Tuning an antibody Fv against an HTH cro/C1-type domain

The target is an HTH cro/C1-type domain-containing protein, possibly represented here by just one domain. The site is a patch of helices and adjoining loops that mixes charged and hydrophobic side chains.

Target sequence: MSKIIEDIRDDLAALHDAGAVGKVTLREFDSLCPPPVRDLDATDIRRLRESLNFSQPVFALHLHTTASTVRKWEQGQTRPTGPALKLLNLIADKGLQAIL

Starting Fv: VH: QVQLVQSGAEVKKPGASVKVSCKASGYTFTNGFINWVRQAPGQGLEWMGDIIPLSGKTQYDKKFQGRVTMTRDTSISTAYMELSRLRSDDTAVYYCARSRLSDYVGFSMDVWGQGTTVTVSS VL: DIQMTQSPSFLSASVGDRVTITCRASQGISKYLAWYQQKPEKAPKRLIYAASILQSGVPSRFSGSGSGTEFTLTISSLQPEDFATYYCQQTKGDHYTFGQGTKLEIK

Structure prediction before any mutation:
């Protein structure tokens, strides 16, 4: 499990312990973490960003990367790996709320 | 239960316009895409375009560019497709179909409306 | 534009037969391919996406394979309810295209 996902899980667990979120929310997050991380090509990344109504710079901020990196992904020059790829998969599977 | 429910059948004369509605329920309408696909009698499926409900951004197949307008009203979770300057060969069943973000690898269509028959007769 | 060609256009087979339908793309589309089943007077139903991932609720006798330009849909043991028309669809480009369809009749 990536460090980002573990940090999100820990935050949700802390919120649950404080009564701010329910057990159902925690179970839904856990049920999504086991699936294998899937590659995204340039078109997938662009359509995902557009479906969220983000500019490339804003999308980059949410992914903790740069606008230049997002632009290169969408041009097919490079592809996301590591934490960025896992975060993209989580957004695609659960929507933006899953990383907030 | 995820559902797309379309408006009823239409009969139009050549030169008129038709506007088909597609009401979504059972999911967050602004999450994903709405596609429009048509099928002439006895023929195959033909993709017309899609709309991103969150932004209203559209893309249209070249064949329909200039005649088709896709819109949505997020307050009632409804997408619309309008086709103008109708011809007899626009007689078809028109479908709306949802693509989910979780179905990446091209965002194919997991839920379809029941279809709306549009007949264009002289 | 990416053209999708299905073969055969028409197929007649008996209950219990293994049936294979082929779809060919005019250029490489990786795994960006879906299969749909359409019964008369009904909307299409997605069977398979990403070339090989079975849609939830679809019987395991359906399977998909292929990558790049050549793809197959296989029904391992044909059932009477499998009488339908089958379409492939590419989803790689900015606009999607369907194959022309394969009408499957149960003998």
């Amino acid at each position: 499990m990536s460090k980002i996902i573990e940090d999100i899980r820990d935050d949700l667990a802390a919120l649950h312990d404080a009564g701010a979120v329910g057990k159902v929310t925690l179970r839904e997050f856990d049920s999504l973490c086991p699936p294998p991380v899937r590659d995204l090509d340039a078109t997938d990344i662009r359509r995902l960003r557009e479906s969220l109504n983000f500019s490339q710079p804003v999308f980059a901020l949410h992914l903790h990367t740069t606008a230049s990196t997002v632009r290169k992904w969408e041009q097919g020059q490079t592809r996301p790996t590591g934490p960025a790829l896992k975060l993209l998969n989580l957004i695609a599977d659960k929507g933006l709320q899953a990383i907030l | 239960q995820v559902q797309l429910v379309q408006s009823g059948a239409e009969v139009k004369k050549p030169g008129a316009s038709v506007k088909v509605s597609c009401k979504a329920s059972g999911y967050t309408f602004t999450n994903g895409f709405i596609n429009w696909v048509r099928q002439a009698p006895g023929q195959g499926l033909e993709w017309m375009g899609d709309i991103i409900p969150l932004s209203g951004k559209t893309q249209y197949d070249k064949k329909f560019q200039g005649r088709v307008t896709m819109t949505r009203d997020t307050s009632i979770s409804t997408a619309y497709m309008e086709l103008s300057r109708l011809r007899s060969d626009d007689t078809a069943v028109y479908y709306c179909a949802r693509s989910r973000l979780s179905d990446y690898v091209g965002f194919s269509m997991d839920v379809w409306g029941q279809g709306t028959t549009v007949t264009v007769s002289s | 534009d990416i053209q999708m060609t299905q073969s055969p256009s028409f197929l007649s087979a008996s209950v219990g037969d293994r049936v294979t339908i082929t779809c060919r793309a005019s250029q490489g589309i990786s795994k960006y391919l879906a299969w749909y089943q359409q019964k008369p007077e009904k909307a299409p139903k997605r069977l398979i996406y990403a070339a090989s991932i079975l849609q939830s609720g679809v019987p395991s006798r359906f399977s998909g394979s292929g990558s790049g330009t050549e793809f197959t849909l296989t029904i391992s043991s044909l059932q009477p309810e499998d009488f339908a028309t089958y379409y492939c669809q590419q989803t790689k480009g900015d606009h999607y295209t369907f194959g022309q369809g394969t009408k499957l009749e149960i003998k």

Binder residues are marked HC (heavy chain) or LC (light chain), and numbering runs sequentially along each chain rather than by an antibody scheme. All structures, and all verdicts on whether a change helps, harms or maintains binding, come from computation rather than experiment.

Round 1. What does HC S55R + HC Y104Q do to the starting design? HC S55 rests against target N53, while HC Y104 lies against target R38, L40 and A92 and hydrogen-bonds to R38 and N89. Prediction: The pair is predicted to diminish binding sharply, so the start remains the running best. No reliable pose emerges. Losing the aromatic ring may be costly, but the effects of the two changes cannot be separated.

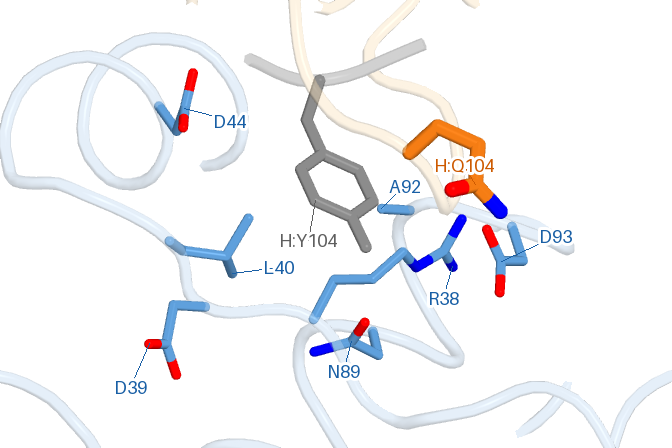
HC Y104Q laid onto the earlier pose, with the old side chain gray, the new one orange, and target residues including R38, L40, N89 and A92 blue. The close-ups each come from a single predicted structure, whose polar contacts are dashed; the description keeps to bonds found in a majority of the models.

Round 2. How does HC L101I fare, given that the leucine touches target L48 and S51? Prediction: Binding is predicted to stay about level, and the change is not kept. Isoleucine still meets target S51 but trades L48 for A92, plausibly an even exchange of hydrophobic contacts.

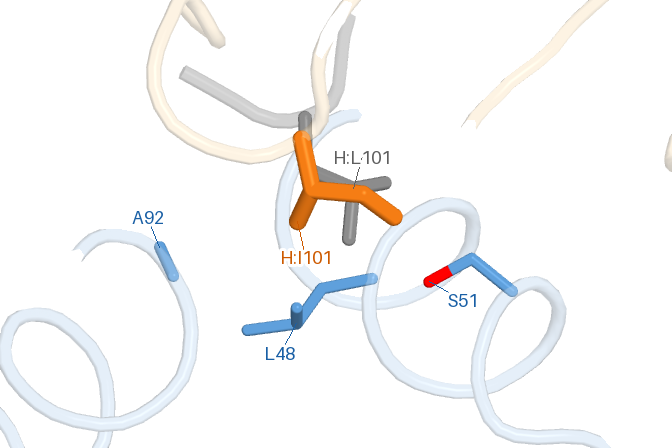
HC L101I beside target L48, S51 and A92.

Round 3. What comes of LC K31N, where the lysine has no lasting contact with the target? Prediction: This change is predicted to improve binding and joins the running best. Asparagine makes no lasting contact either, so the contacts do not explain the gain.

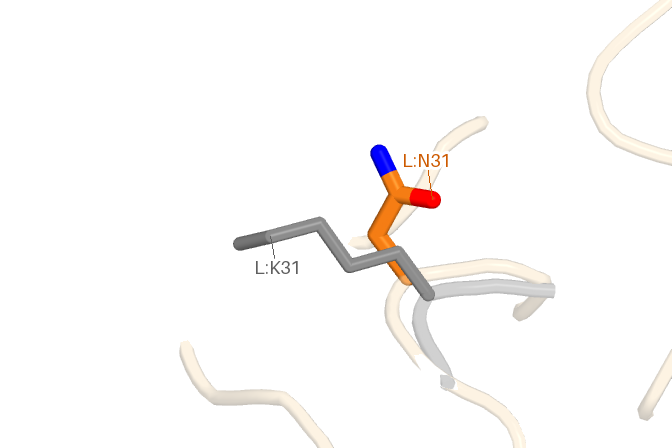
LC K31N, with no target residue near enough to be drawn.

Round 4. What happens with HC I52W, at an isoleucine that sits against target R47, E50 and S51? Prediction: Tryptophan is predicted to impair binding severely and is dropped. The variant cannot be placed with confidence. The large ring probably needs more room than this stretch of target helix allows.

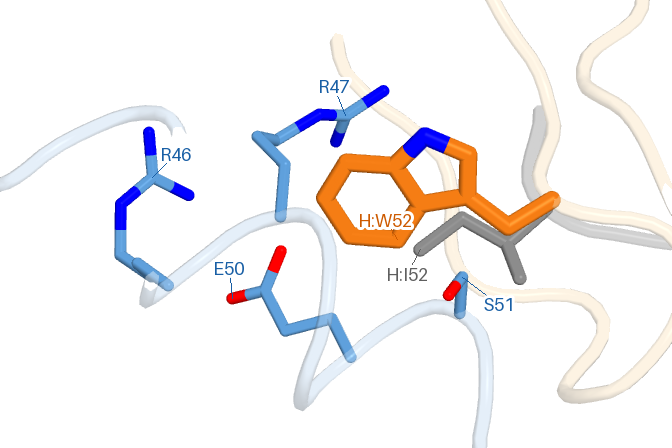
HC I52W laid onto the earlier pose, near target R46, R47, E50 and S51.

Round 5. What is the effect of HC Q59D + HC F107H? The glutamine only grazes target R46 and R47, and the phenylalanine leans on target D44 and R47. Prediction: Together they are predicted to diminish binding greatly, and neither is retained. There is no dependable pose to inspect. A smaller, more polar histidine may cover the helix poorly, though the aspartate could also be responsible.

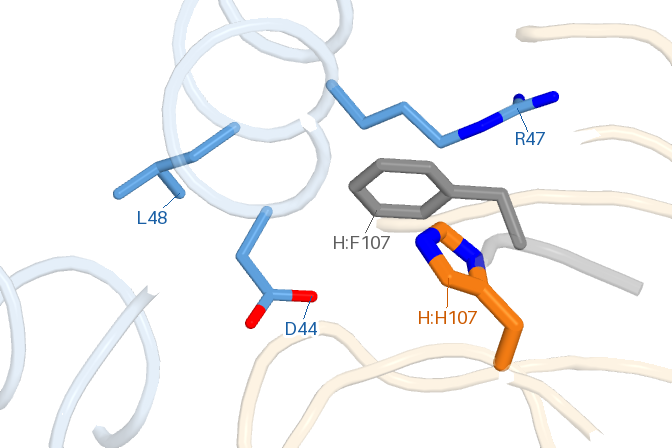
HC F107H with target D44, R47 and L48.

Round 6. How does HC Y104F compare with the running best, in which the tyrosine now rests only on target R38? Prediction: It is predicted to boost binding and is carried forward with LC K31N. Phenylalanine contacts target R38, L40, D44, N89 and A92, and HC S102 gains a backbone hydrogen bond to target R38. Shedding the hydroxyl seems to let the ring settle more fully into this partly hydrophobic niche.

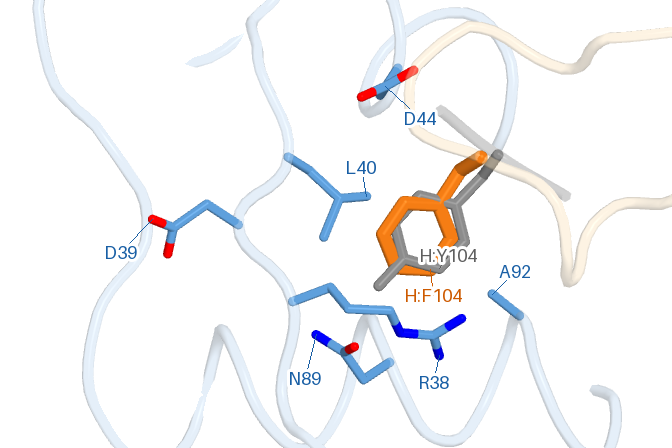
HC Y104F among target R38, L40, D44, N89 and A92.

Round 7. What follows from HC S55K, at the serine that touches target N53? Prediction: The change is predicted to impair binding heavily, and the running best stands. Lysine still touches target N53, but HC M101's position, here still a leucine, loses contact with target L48. A long, charged side chain may nudge the Fv out of position, which could also apply to the arginine in round 1.

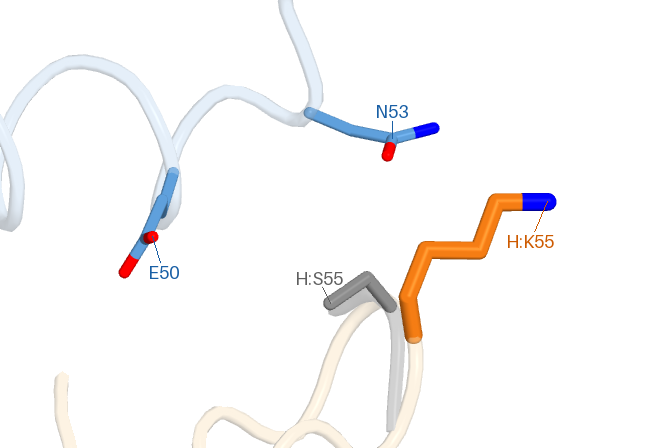
HC S55K near target E50 and N53.

Round 8. What about HC F33D + LC Y32K? The phenylalanine lies on target R47 and S51, while the tyrosine rests on target D41 and D44, hydrogen-bonding to both side chains and the D41 backbone. Prediction: This combination is predicted to diminish binding steeply and is discarded. No trustworthy pose is found. Each change replaces an interface ring with a charge, so lost packing at either position could be the cause.

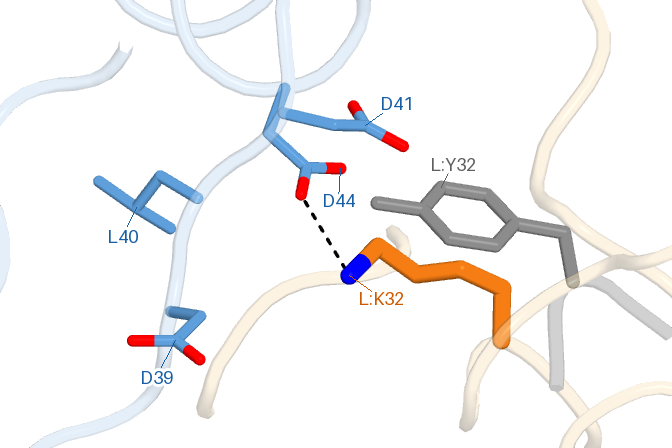
LC Y32K beside target D39, L40, D41 and D44.

Round 9. What does HC S102F bring, where the serine makes backbone hydrogen bonds with target R38 and A92? Prediction: Phenylalanine is predicted to impair binding badly, so serine stays. The complex has no well-defined pose. Added bulk may keep the CDR-H3 backbone too far from the target to form those bonds.

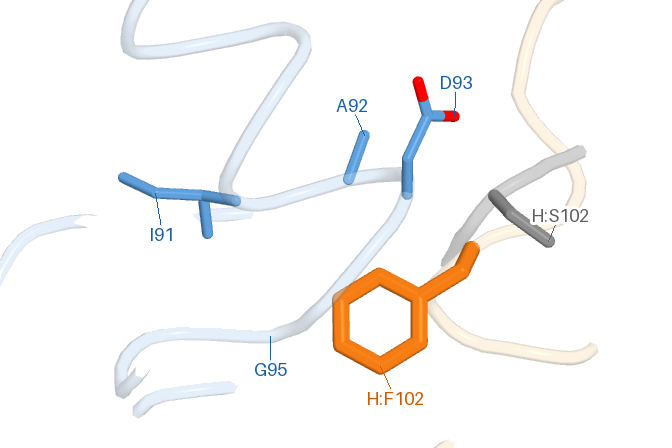
HC S102F near target I91, A92, D93 and G95.

Round 10. How does LC Y32R fare, replacing the tyrosine that touches and hydrogen-bonds to target D41 and D44? Prediction: It is predicted to leave binding roughly unchanged, and tyrosine is kept. Arginine forms salt bridges with both aspartates and a hydrogen bond to the target D39 backbone, while HC V105 reaches target R38. However, HC L101 lets go of target L48 and S51, and HC F104 of target D44. The new charge pairing appears to be offset by lost packing.

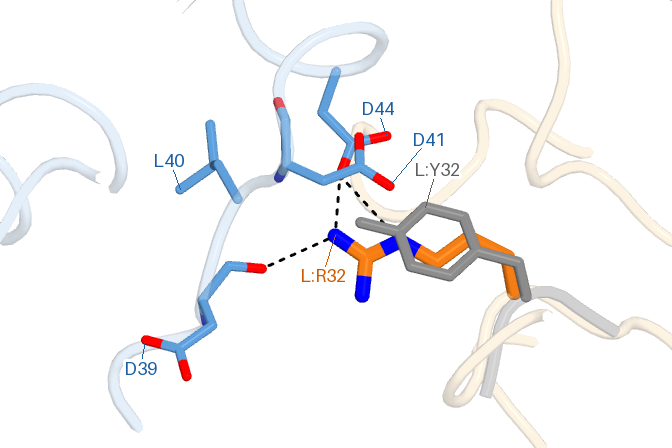
LC Y32R with target D39, L40, D41 and D44.

Round 11. What results from HC S102W, at the serine with backbone hydrogen bonds to target R38 and A92? Prediction: The change is predicted to diminish binding drastically and is set aside. As with phenylalanine, no convincing pose appears, reinforcing the inference that a large ring does not fit here.

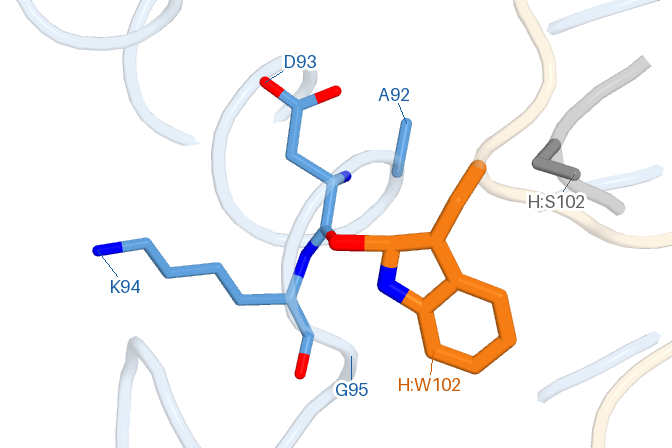
HC S102W near target A92, D93, K94 and G95.

Round 12. What does HC F107D do, where the ring lies against target D44 and R47? Prediction: Aspartate is predicted to impair binding severely, leaving the running best as it was. The pose is unresolved. Although an acid might pair with target R47, it gives up the ring's broad surface and may be repelled by target D44.

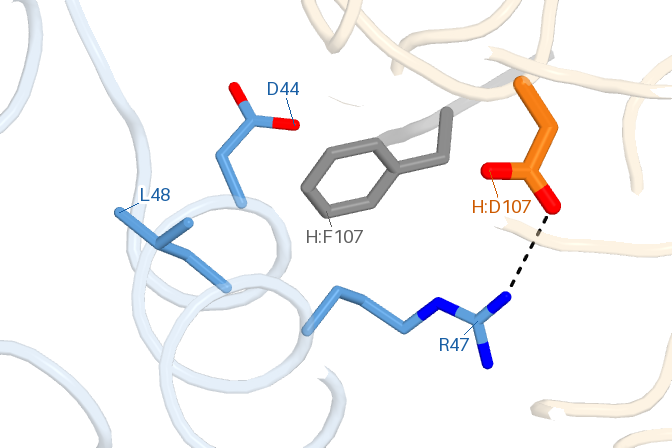
HC F107D beside target D44, R47 and L48.

Round 13. How does the design respond to HC F33R, at the phenylalanine resting on target R47 and S51? Prediction: The change is predicted to diminish binding greatly and is not adopted. No secure placement emerges. Repulsion from target R47 is possible, but the variant with aspartate here also fared poorly, albeit with a second change. Loss of the ring would fit both results.

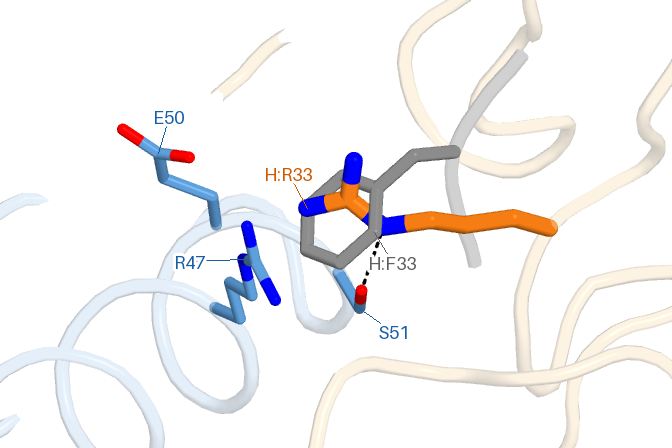
HC F33R with target R47, E50 and S51.

Round 14. What comes of HC L101M + LC S52D? The leucine touches target L48 and S51, and the serine has no persistent target contact. Prediction: The pair is predicted to improve binding, and both enter the running best. Methionine keeps the leucine's contacts and adds target L52 and A92, while the aspartate finds no steady partner. The flexible methionine may fill this hydrophobic patch better, but neither change is tested alone.

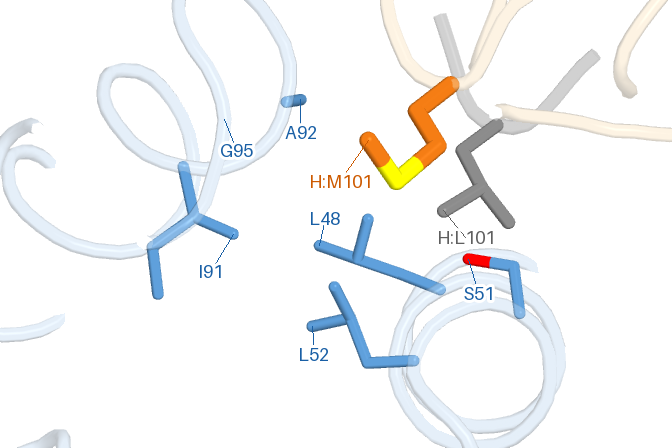
HC L101M among target L48, S51, L52 and A92.

Round 15. What is the effect of HC M101L + HC F104Y? The methionine contacts target L48, S51, L52 and A92, and the phenylalanine contacts target R38, L40, D44, N89 and A92. Prediction: Restoring these starting residues is predicted to impair binding sharply, so the running best holds. Leucine loses target L52, and tyrosine hydrogen-bonds to target R38 and N89 but loses D44. The hydrogen bonds from HC S102 to target R38 and from LC Y32 to the target D41 backbone also vanish. Close packing seems to outweigh the hydroxyl's bonds, though each change's share is unknown.

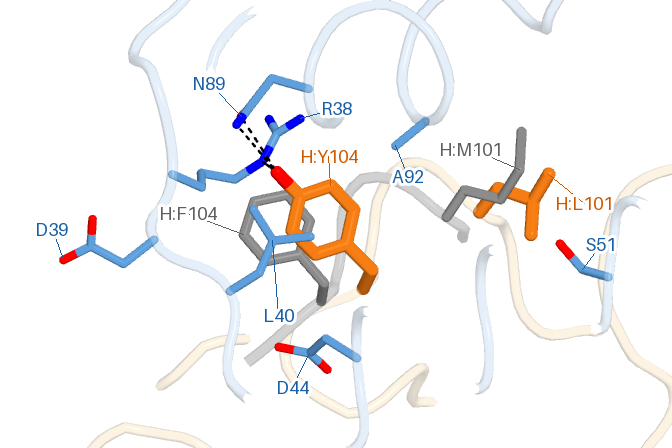
HC M101L + HC F104Y with target residues including R38, L40, D44, S51, N89 and A92.

The best design overall comes from round 14 and carries HC L101M + HC Y104F + LC K31N + LC S52D. Together these are predicted to boost binding greatly over the start, with moderate confidence in the modelled interface.

Final Fv: VH: QVQLVQSGAEVKKPGASVKVSCKASGYTFTNGFINWVRQAPGQGLEWMGDIIPLSGKTQYDKKFQGRVTMTRDTSISTAYMELSRLRSDDTAVYYCARSRMSDFVGFSMDVWGQGTTVTVSS VL: DIQMTQSPSFLSASVGDRVTITCRASQGISNYLAWYQQKPEKAPKRLIYAADILQSGVPSRFSGSGSGTEFTLTISSLQPEDFATYYCQQTKGDHYTFGQGTKLEIK

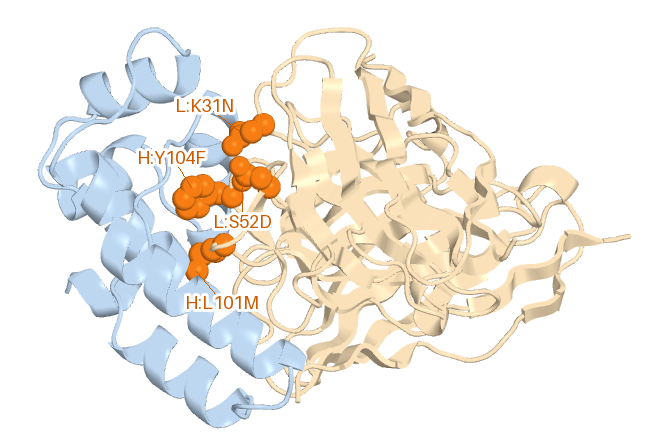
The whole final complex, with the target pale blue, the binder pale orange and the side chains that differ from the start as orange spheres.

What does this target want from a binder? The predictions favor hydrophobic packing from CDR-H3: phenylalanine at HC 104 against target R38, L40 and A92, phenylalanine at HC 107 across target D44 and R47, and a nonpolar chain at HC 101, possibly best as methionine, near target L48 and L52. They also favor an aromatic ring at HC 33 and compact residues at HC I52, HC S55 and HC S102.

Polar contacts surround this core. Tyrosine and arginine at LC 32 serve target D41 and D44 about equally well. The final model also pairs HC D50 with target R47, HC K57 with target E50 and LC K92 with target D41, though no round tests these salt bridges. The predictions argue against large rings at HC 52 or HC 102, long basic side chains at HC 55, and charges in place of the rings at HC 33 and HC 107.